# Fitting a minibinder to a DUF4440 protein

A surface that mixes greasy and charged side chains sets a binder two tasks: cover the hydrophobic groups, and leave the nearby polar ones with partners or access to water. Our site, on a DUF4440 domain-containing protein from Pseudomonadota, is such a surface, and much of it lies in loops.

The target sequence is: MTTRRHALLAAATLPAAASAASEPGWPSADEIARRVEEARAAETAFAAAFAARDVAGFRRMLAPDTIWMGKAPLHGPDAVMTAWNGLLTSPKPPFSWSPDLVLVLPSGDLARTTGPVLDPDGKVTARFQSVWRRKPAGGWEIVFDFGTEVCR

The starting 88-residue minibinder is: MREKKLTSDELLEVVKKALKDIDAVGMSLSPFMIDMFLKGFFDDDEYEYVSGFVEELEEIGKESYSLEEAKELAEDWFARNPGEWENR

Structure prediction before any mutation:
């Protein structure tokens, strides 16, 4: 009499060697901490380029596929630089910023930075939000950026 | 400091540029945001004069203005006040 059998396994071989090794490309906790500090330094350098009226330095931090929020989305570095030209070439920077929170995904590939935006008198007026992508050779480039005004 | 003193008409054009730049980066055209940008766009003597436009926006009392409305209000303010700059 034929009875129920074990369902046949779908594969004759179990995955032989998915090693217990970590997921490919996921860094250690120590490497994530290093990448957090690298992203903090990248945001800090980005803010410094703005403060210094360093147009070329500002542009170099932008990913080729960056999307910034202006009145409508700004696609690519050329659109960002066109919208920001007045702010980058004004005699004095109209605002400054620094990161107070930096997070890196467990994959190590994306960072989120945020922090206060200050007016020329040092009063907090907004918070910036940026998303950075890690480049294959190391270093970070901005893929998203926007600001949120502090309530009046 | 600029090498050449701007006329009031030229100051108006810088103000209109600032308004356009605020709008382009998606910030609200509130008197506070306008004032912040004007402090970056003008030297101290110029700002002392152009801040009168911000004072008028505050007196009108709207939380924010459209770009076209702010530009029109700037044009009107500068048309009424050229002598306070030109006579310095």
């Amino acid at each position: 009499m034929t009875t129920r059998r074990h369902a046949l396994l779908a594969a004759a071989t179990l995955p032989a060697a998915a090693s217990a090794a970590s997921e490919p490309g996921w860094p250690s906790a120590d490497e994530i901490a290093r990448r957090v500090e690298e992203a903090r330094a990248a945001e800090t350098a980005f803010a410094a380029a703005f403060a210094a009226r360093d147009v070329a330095g500002f542009r170099r931090m932008l990913a080729p596929d960056t999307i910034w929020m202006g009145k409508a989305p700004l696609h690519g570095p050329d659109a960002v630089m066109t919208a920001w030209n007045g702010l980058l070439t004004s005699p004095k920077p109209p605002f400054s910023w620094s990161p107070d929170l930096v997070l890196v995904l467990p994959s190590g590939d994306l960072a989120r930075t945020t922090g206060p935006v200050l007016d020329p008198d040092g009063k907090v007026t907004a918070r910036f939000q940026s998303v950075w992508r890690r480049k294959p050779a190391g270093g970070w480039e901005i893929v998203f950026d926007f600001g949120t005004e502090v309530c009046r | 400091m600029r090498e050449k003193k701007l006329t009031s008409d030229e100051l108006l054009e810088v103000v209109k540029k600032a308004l356009k730049d605020i709008d382009a980066v998606g910030m609200s055209l509130s008197p506070f945001m306008i004032d912040m940008f004007l402090k970056g766009f003008f030297d101290d003597d110029e700002y002392e004069y152009v801040s009168g436009f911000v004072e008028e926006l505050e007196e009108i009392g709207k939380e924010s203005y459209s770009l076209e409305e702010a530009k029109e209000l700037a044009e009107d303010w500068f048309a009424r006040n050229p002598g306070e700059w030109e006579n310095r």

All structures and outcomes here are computed, not measured. Each design mutates one binder residue in the template, meaning the best design so far, and is compared with it.

## 1. Met36 to Trp

Met36, in the binder's second helix, rests against the target's Phe95, Asp119 and Thr125. Would you expect Trp here to destabilise the complex?

Yes, the prediction is much worse, and no reliable bound arrangement emerges. A rigid indole probably cannot fit where flexible methionine does.

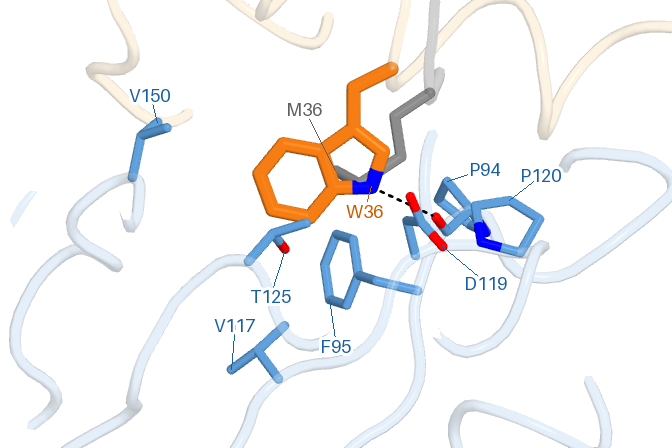
Met36 to Trp near the target's Phe95, Asp119 and Thr125, with the old side chain gray, the new one orange and target residues blue. The close-ups each come from a single predicted structure, whose polar contacts are dashed; the description keeps to bonds found in a majority of the models.

## 2. Phe37 to Tyr

Next door, Phe37 lies against the target's Leu87, Pro94 and Phe95. Does binding go down with Tyr?

Yes, predicted binding falls, although Tyr keeps those contacts and the binder's Lys39 gains a salt bridge to the target's Asp119. The added hydroxyl may be poorly accommodated among nonpolar neighbours.

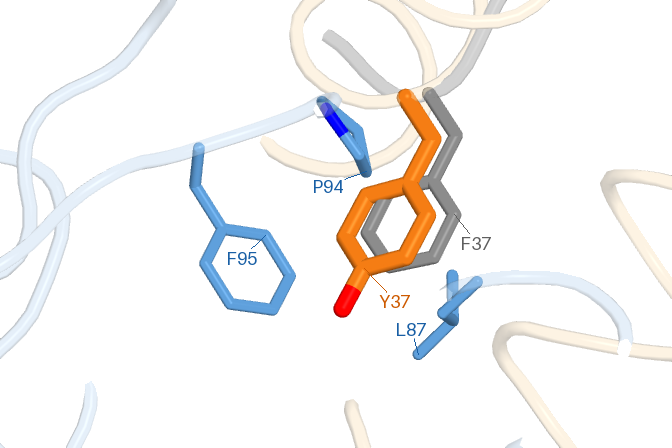
Phe37 to Tyr beside the target's Leu87, Pro94 and Phe95.

## 3. Val25 to Ile

Val25, in the first helix, touches the target's Trp84 and Leu87. Is Ile deleterious to binding?

Yes, it is predicted to be. Ile reaches the same partners, but the binder's Met27 loses contact with the target's Phe95. Even one extra carbon may displace the neighbouring loop.

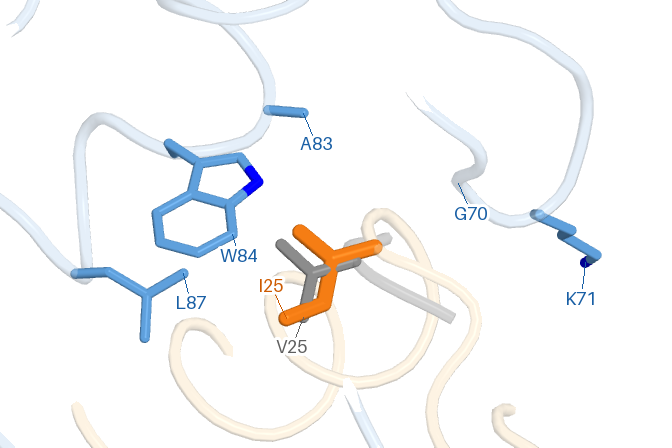
Val25 to Ile with the target's Ala83, Trp84 and Leu87.

## 4. Ser28 to Lys

Ser28, in that loop, hydrogen-bonds to the target's Glu149 through both backbone and side chain. What verdict would you give Lys?

Strongly unfavourable, with no dependable complex predicted. Despite its complementary charge, lysine is probably too long to reproduce serine's close-range bonding.

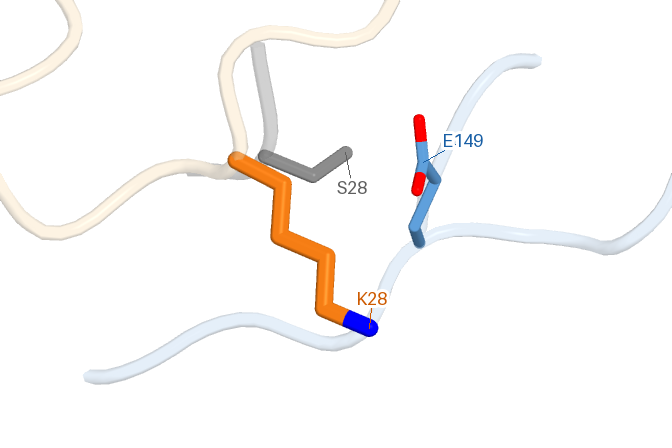
Ser28 to Lys next to the target's Glu149.

## 5. Phe42 to Trp

Phe42, in the loop after the second helix, only grazes the target's Lys92. Would Trp destabilise the complex?

Yes, it likely would. Trp reaches the target's Pro91, but hydrogen bonds are lost from the binder's Ser28 to target Glu149 and from its Lys39 backbone to target Lys92. The new contact seems to shift the binder at their expense.

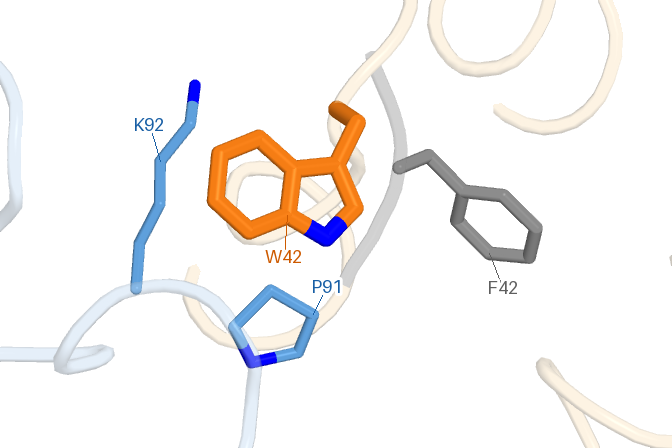
Phe42 to Trp near the target's Pro91 and Lys92, with the old binder overlaid on the new pose.

## 6. Gly26 to Gln

Gly26, in the loop after the first helix, brushes the target's Gly70 and Lys71. Does Gln lower binding?

Yes, the predicted drop is steep, and the binder finds no convincing placement. There may be no room for a side chain, or the turn may need backbone angles that favour glycine.

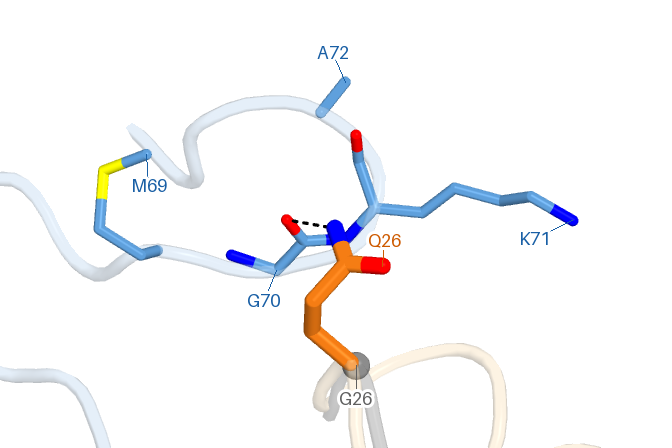
Gly26 to Gln beside the target's Gly70 and Lys71.

## 7. Phe42 to Ile

We return to Phe42 and its faint contact with the target's Lys92. Is Ile deleterious?

Yes, predicted binding is weaker. Ile also just skims Lys92, so the contacts offer no explanation. With Trp faring worse too, phenylalanine's shape may help organise the binder itself.

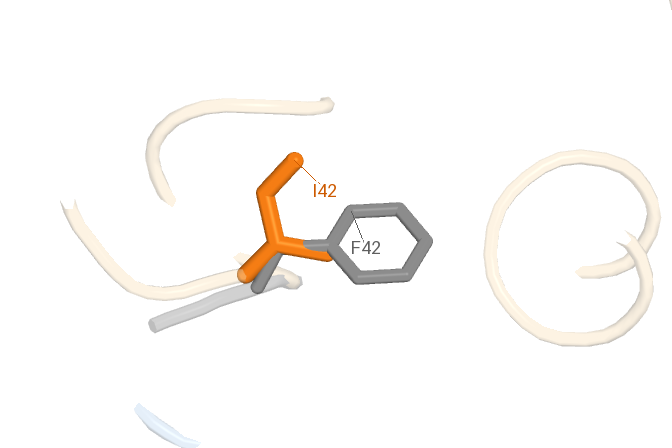
Phe42 to Ile, with no target residue close enough to draw.

## 8. Glu63 to Val

Glu63, in a later loop, forms a salt bridge with the target's Arg152. How would you rate Val?

Neutral: predicted binding is about flat, and the template stays. Val makes no lasting target contact, which suggests the salt bridge contributes little on balance.

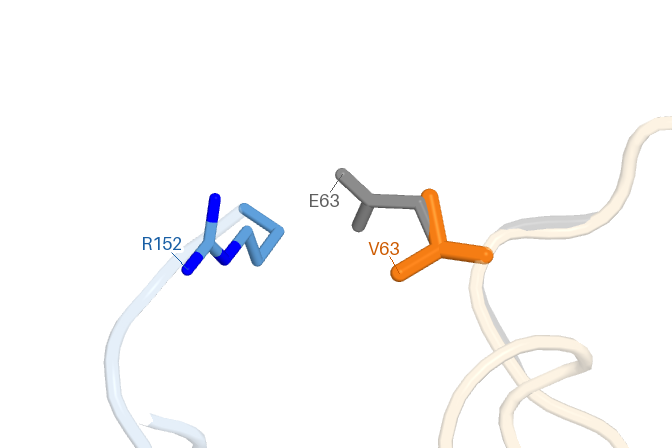
Glu63 to Val near the target's Arg152.

## 9. Glu63 to Arg

Would you expect swapping Glu63, the partner of the target's Arg152, for Arg to destabilise the complex?

No, the complex is likely stabilised, and this becomes the template. The salt bridge is gone and Arg63 only brushes the target's Cys151, so the contacts do not explain the gain.

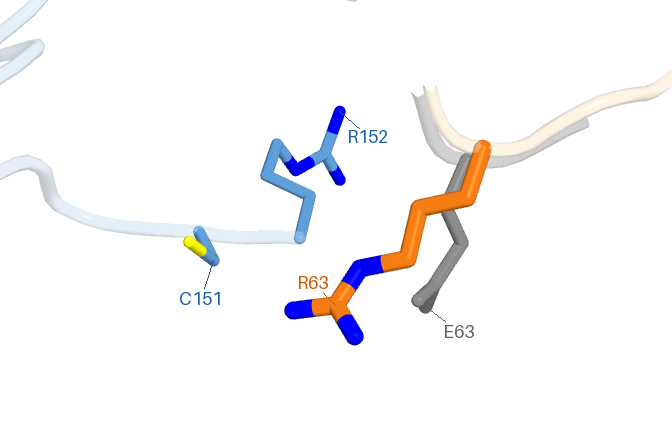
Glu63 to Arg near the target's Cys151 and Arg152.

## 10. Phe37 to Tyr, with Arg63 present

Phe37 still meets the target's Leu87, Pro94 and Phe95. Does Tyr reduce binding in this template?

Yes, the predicted loss is large. Tyr no longer touches Pro94. The binder's Asp21 gains contact with target Gly86, but its Ala24 loses a backbone hydrogen bond to target Lys71, and its Asp44 a salt bridge to target Lys92. Again, the hydroxyl appears ill suited to this patch.

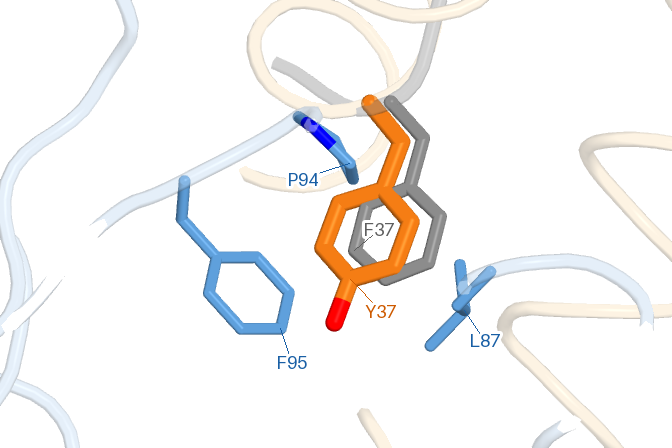
Phe37 to Tyr among the target's Leu87, Pro94 and Phe95.

## 11. Asp23 to Glu

Asp23, in the first helix, leans on the target's Lys71 and forms a salt bridge with it. Is Glu deleterious?

No, it is predicted to be advantageous, and it joins Arg63 in the template. Both interactions persist, though the binder's Val25 loses a contact with the target's Ala83. The longer side chain may meet the lysine with less strain.

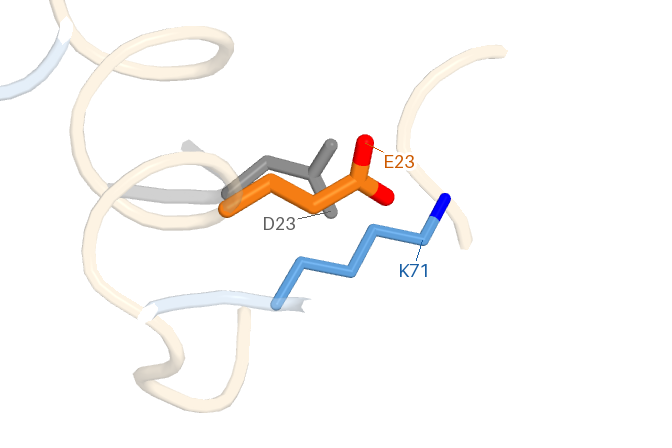
Asp23 to Glu beside the target's Lys71.

## 12. Phe32 to Leu

Phe32, in the second helix, sits against the target's Thr125 and Arg152. What is your verdict on Leu?

Favourable: predicted binding rises, and Leu32 is carried forward. It keeps both partners and adds the target's Lys123. The binder's Met33 now reaches target Thr125, and its Lys39 pairs with target Asp119. A smaller side chain probably lets the helix settle closer.

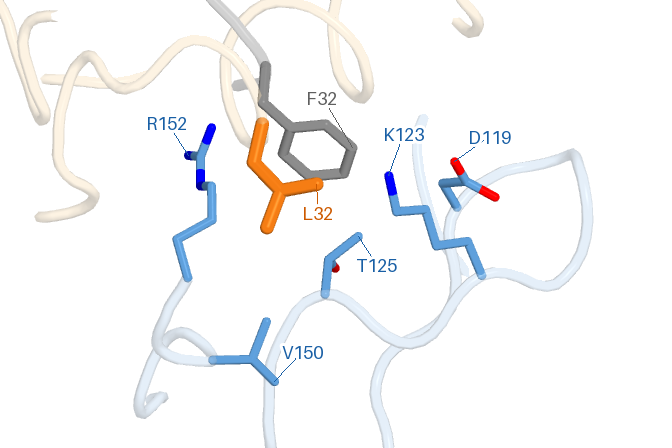
Phe32 to Leu with the target's Lys123, Thr125 and Arg152.

## 13. Gly40 to Asp

Gly40, late in the second helix, makes a backbone-to-backbone hydrogen bond with the target's Lys92. Would Asp destabilise the complex?

Yes, severely, the prediction says. Asp presses on the target's Pro94 and the bond disappears, as do those from the binder's Ala24 and Ser28 to target Lys71 and Glu149. The binder's Ser30 and Leu32 engage Glu149 instead. A carboxylate in this tight spot probably pushes the binder out of position.

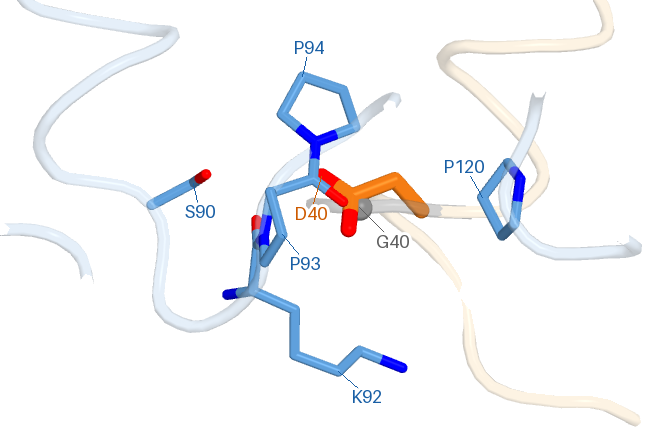
Gly40 to Asp near the target's Lys92 and Pro94.

## 14. Ala24 to Pro

Ala24, in the first helix, bonds backbone to backbone with the target's Lys71. Does binding go down with Pro?

Yes, modelled binding declines. The bond survives, and new contacts include one from Pro to the target's Ala83. However, the binder's Ser28 loses its backbone bond to target Glu149, and its Asp44 the bridge to target Lys92. Proline's ring may distort the path into the loop.

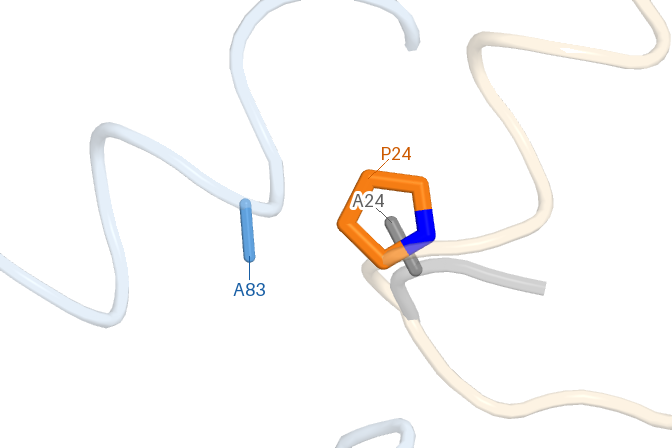
Ala24 to Pro beside the target's Ala83.

## 15. Val25 to Arg

Val25 remains against the target's Trp84 and Leu87. Is Arg deleterious here?

Yes, heavily so in the prediction. Arg keeps both contacts and hydrogen-bonds to the backbone of the target's Ala83, but the binder's Met27 leaves target Phe95, just as with Ile. Extra bulk seems the shared problem, perhaps compounded by charge in a greasy patch.

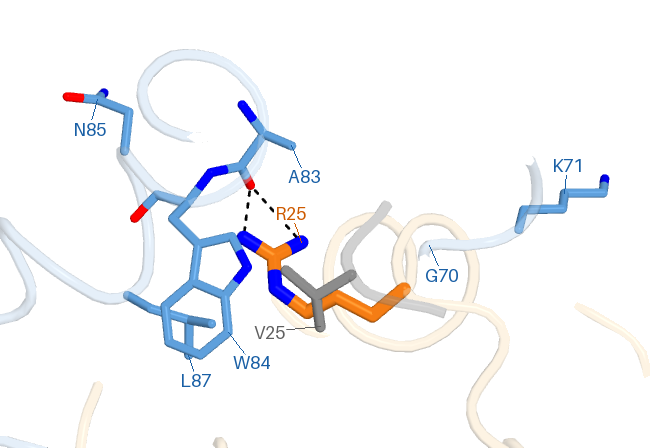
Val25 to Arg with the target's Ala83, Trp84 and Leu87.

## 16. Phe41 to Arg

Phe41, at the end of the second helix, rests on the target's Ser90. How would you judge Arg?

Very unfavourable, with predicted binding far lower. Arg still touches Ser90 and some contacts appear elsewhere, but the binder's Ala24 and Ser28 lose their hydrogen bonds to target Lys71 and Glu149. The phenyl ring may help hold the binder's shape or orientation.

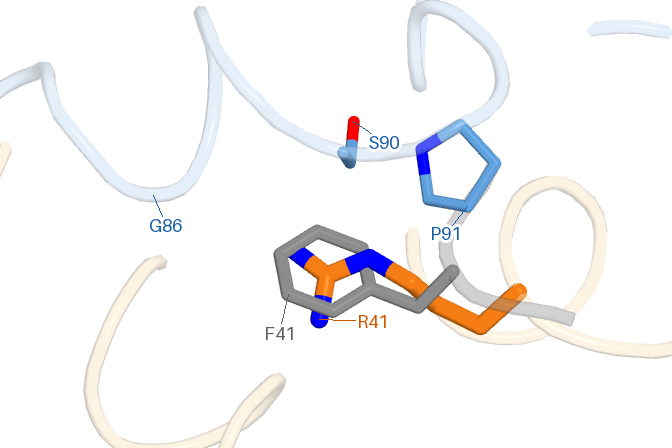
Phe41 to Arg near the target's Gly86, Ser90 and Pro91.

## 17. Gly40 to Ala

Gly40 holds its backbone bond to the target's Lys92. Would you expect Ala to destabilise the complex?

Yes, it likely does, though less than Asp. The bond remains, and both Ala40 and the binder's Phe37 gain contact with the target's Pro94. But binder Leu32 leaves target Lys123, binder Lys39 loses target Asp119, and binder Arg63 approaches the like-charged target Arg152. Even a methyl group may be enough to tilt the helix.

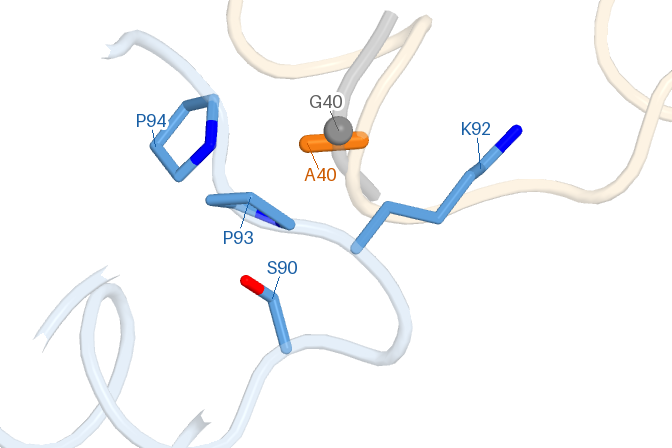
Gly40 to Ala near the target's Lys92 and Pro94.

## What this target wants

The best design is design 12, combining Glu63 to Arg, Asp23 to Glu and Phe32 to Leu. It is predicted to bind far better than the start, with a confidently modelled interface.

Its sequence is: MREKKLTSDELLEVVKKALKDIEAVGMSLSPLMIDMFLKGFFDDDEYEYVSGFVEELEEIGKRSYSLEEAKELAEDWFARNPGEWENR

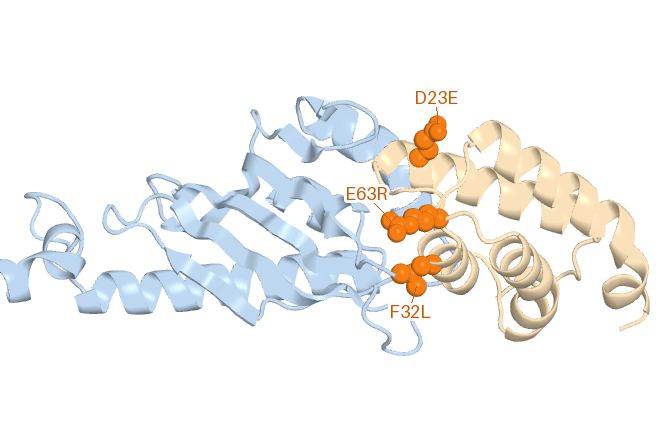
The final complex, with the target pale blue, the binder pale orange and side chains that differ from the start as orange spheres.

The predictions favour closely fitted hydrophobic side chains on the binder: compact Val25 against the target's Trp84 and Leu87, Phe37 against its Leu87 and Phe95, flexible Met36 against its Phe95 and Thr125, and Leu32 beside its Lys123, Thr125 and Arg152. Phenylalanine also beats the alternatives tried at binder positions 41 and 42.

Polar contacts frame this core. The binder's Glu23 and Ala24 backbone hold target Lys71, its small Ser28 bonds to target Glu149, its Lys39 pairs with target Asp119 and Asp121, and its Gly40 backbone and Asp44 hold target Lys92. Arg is favoured at binder position 63, for reasons that remain unclear.

On the binder, the predictions argue against side chains at Gly26 and Gly40, added bulk at 25, 28 and 36, a hydroxyl at 37, proline at 24 and arginine at 41. Above all, they favour preserving the existing fit, since a new contact here often comes at the cost of others across the interface.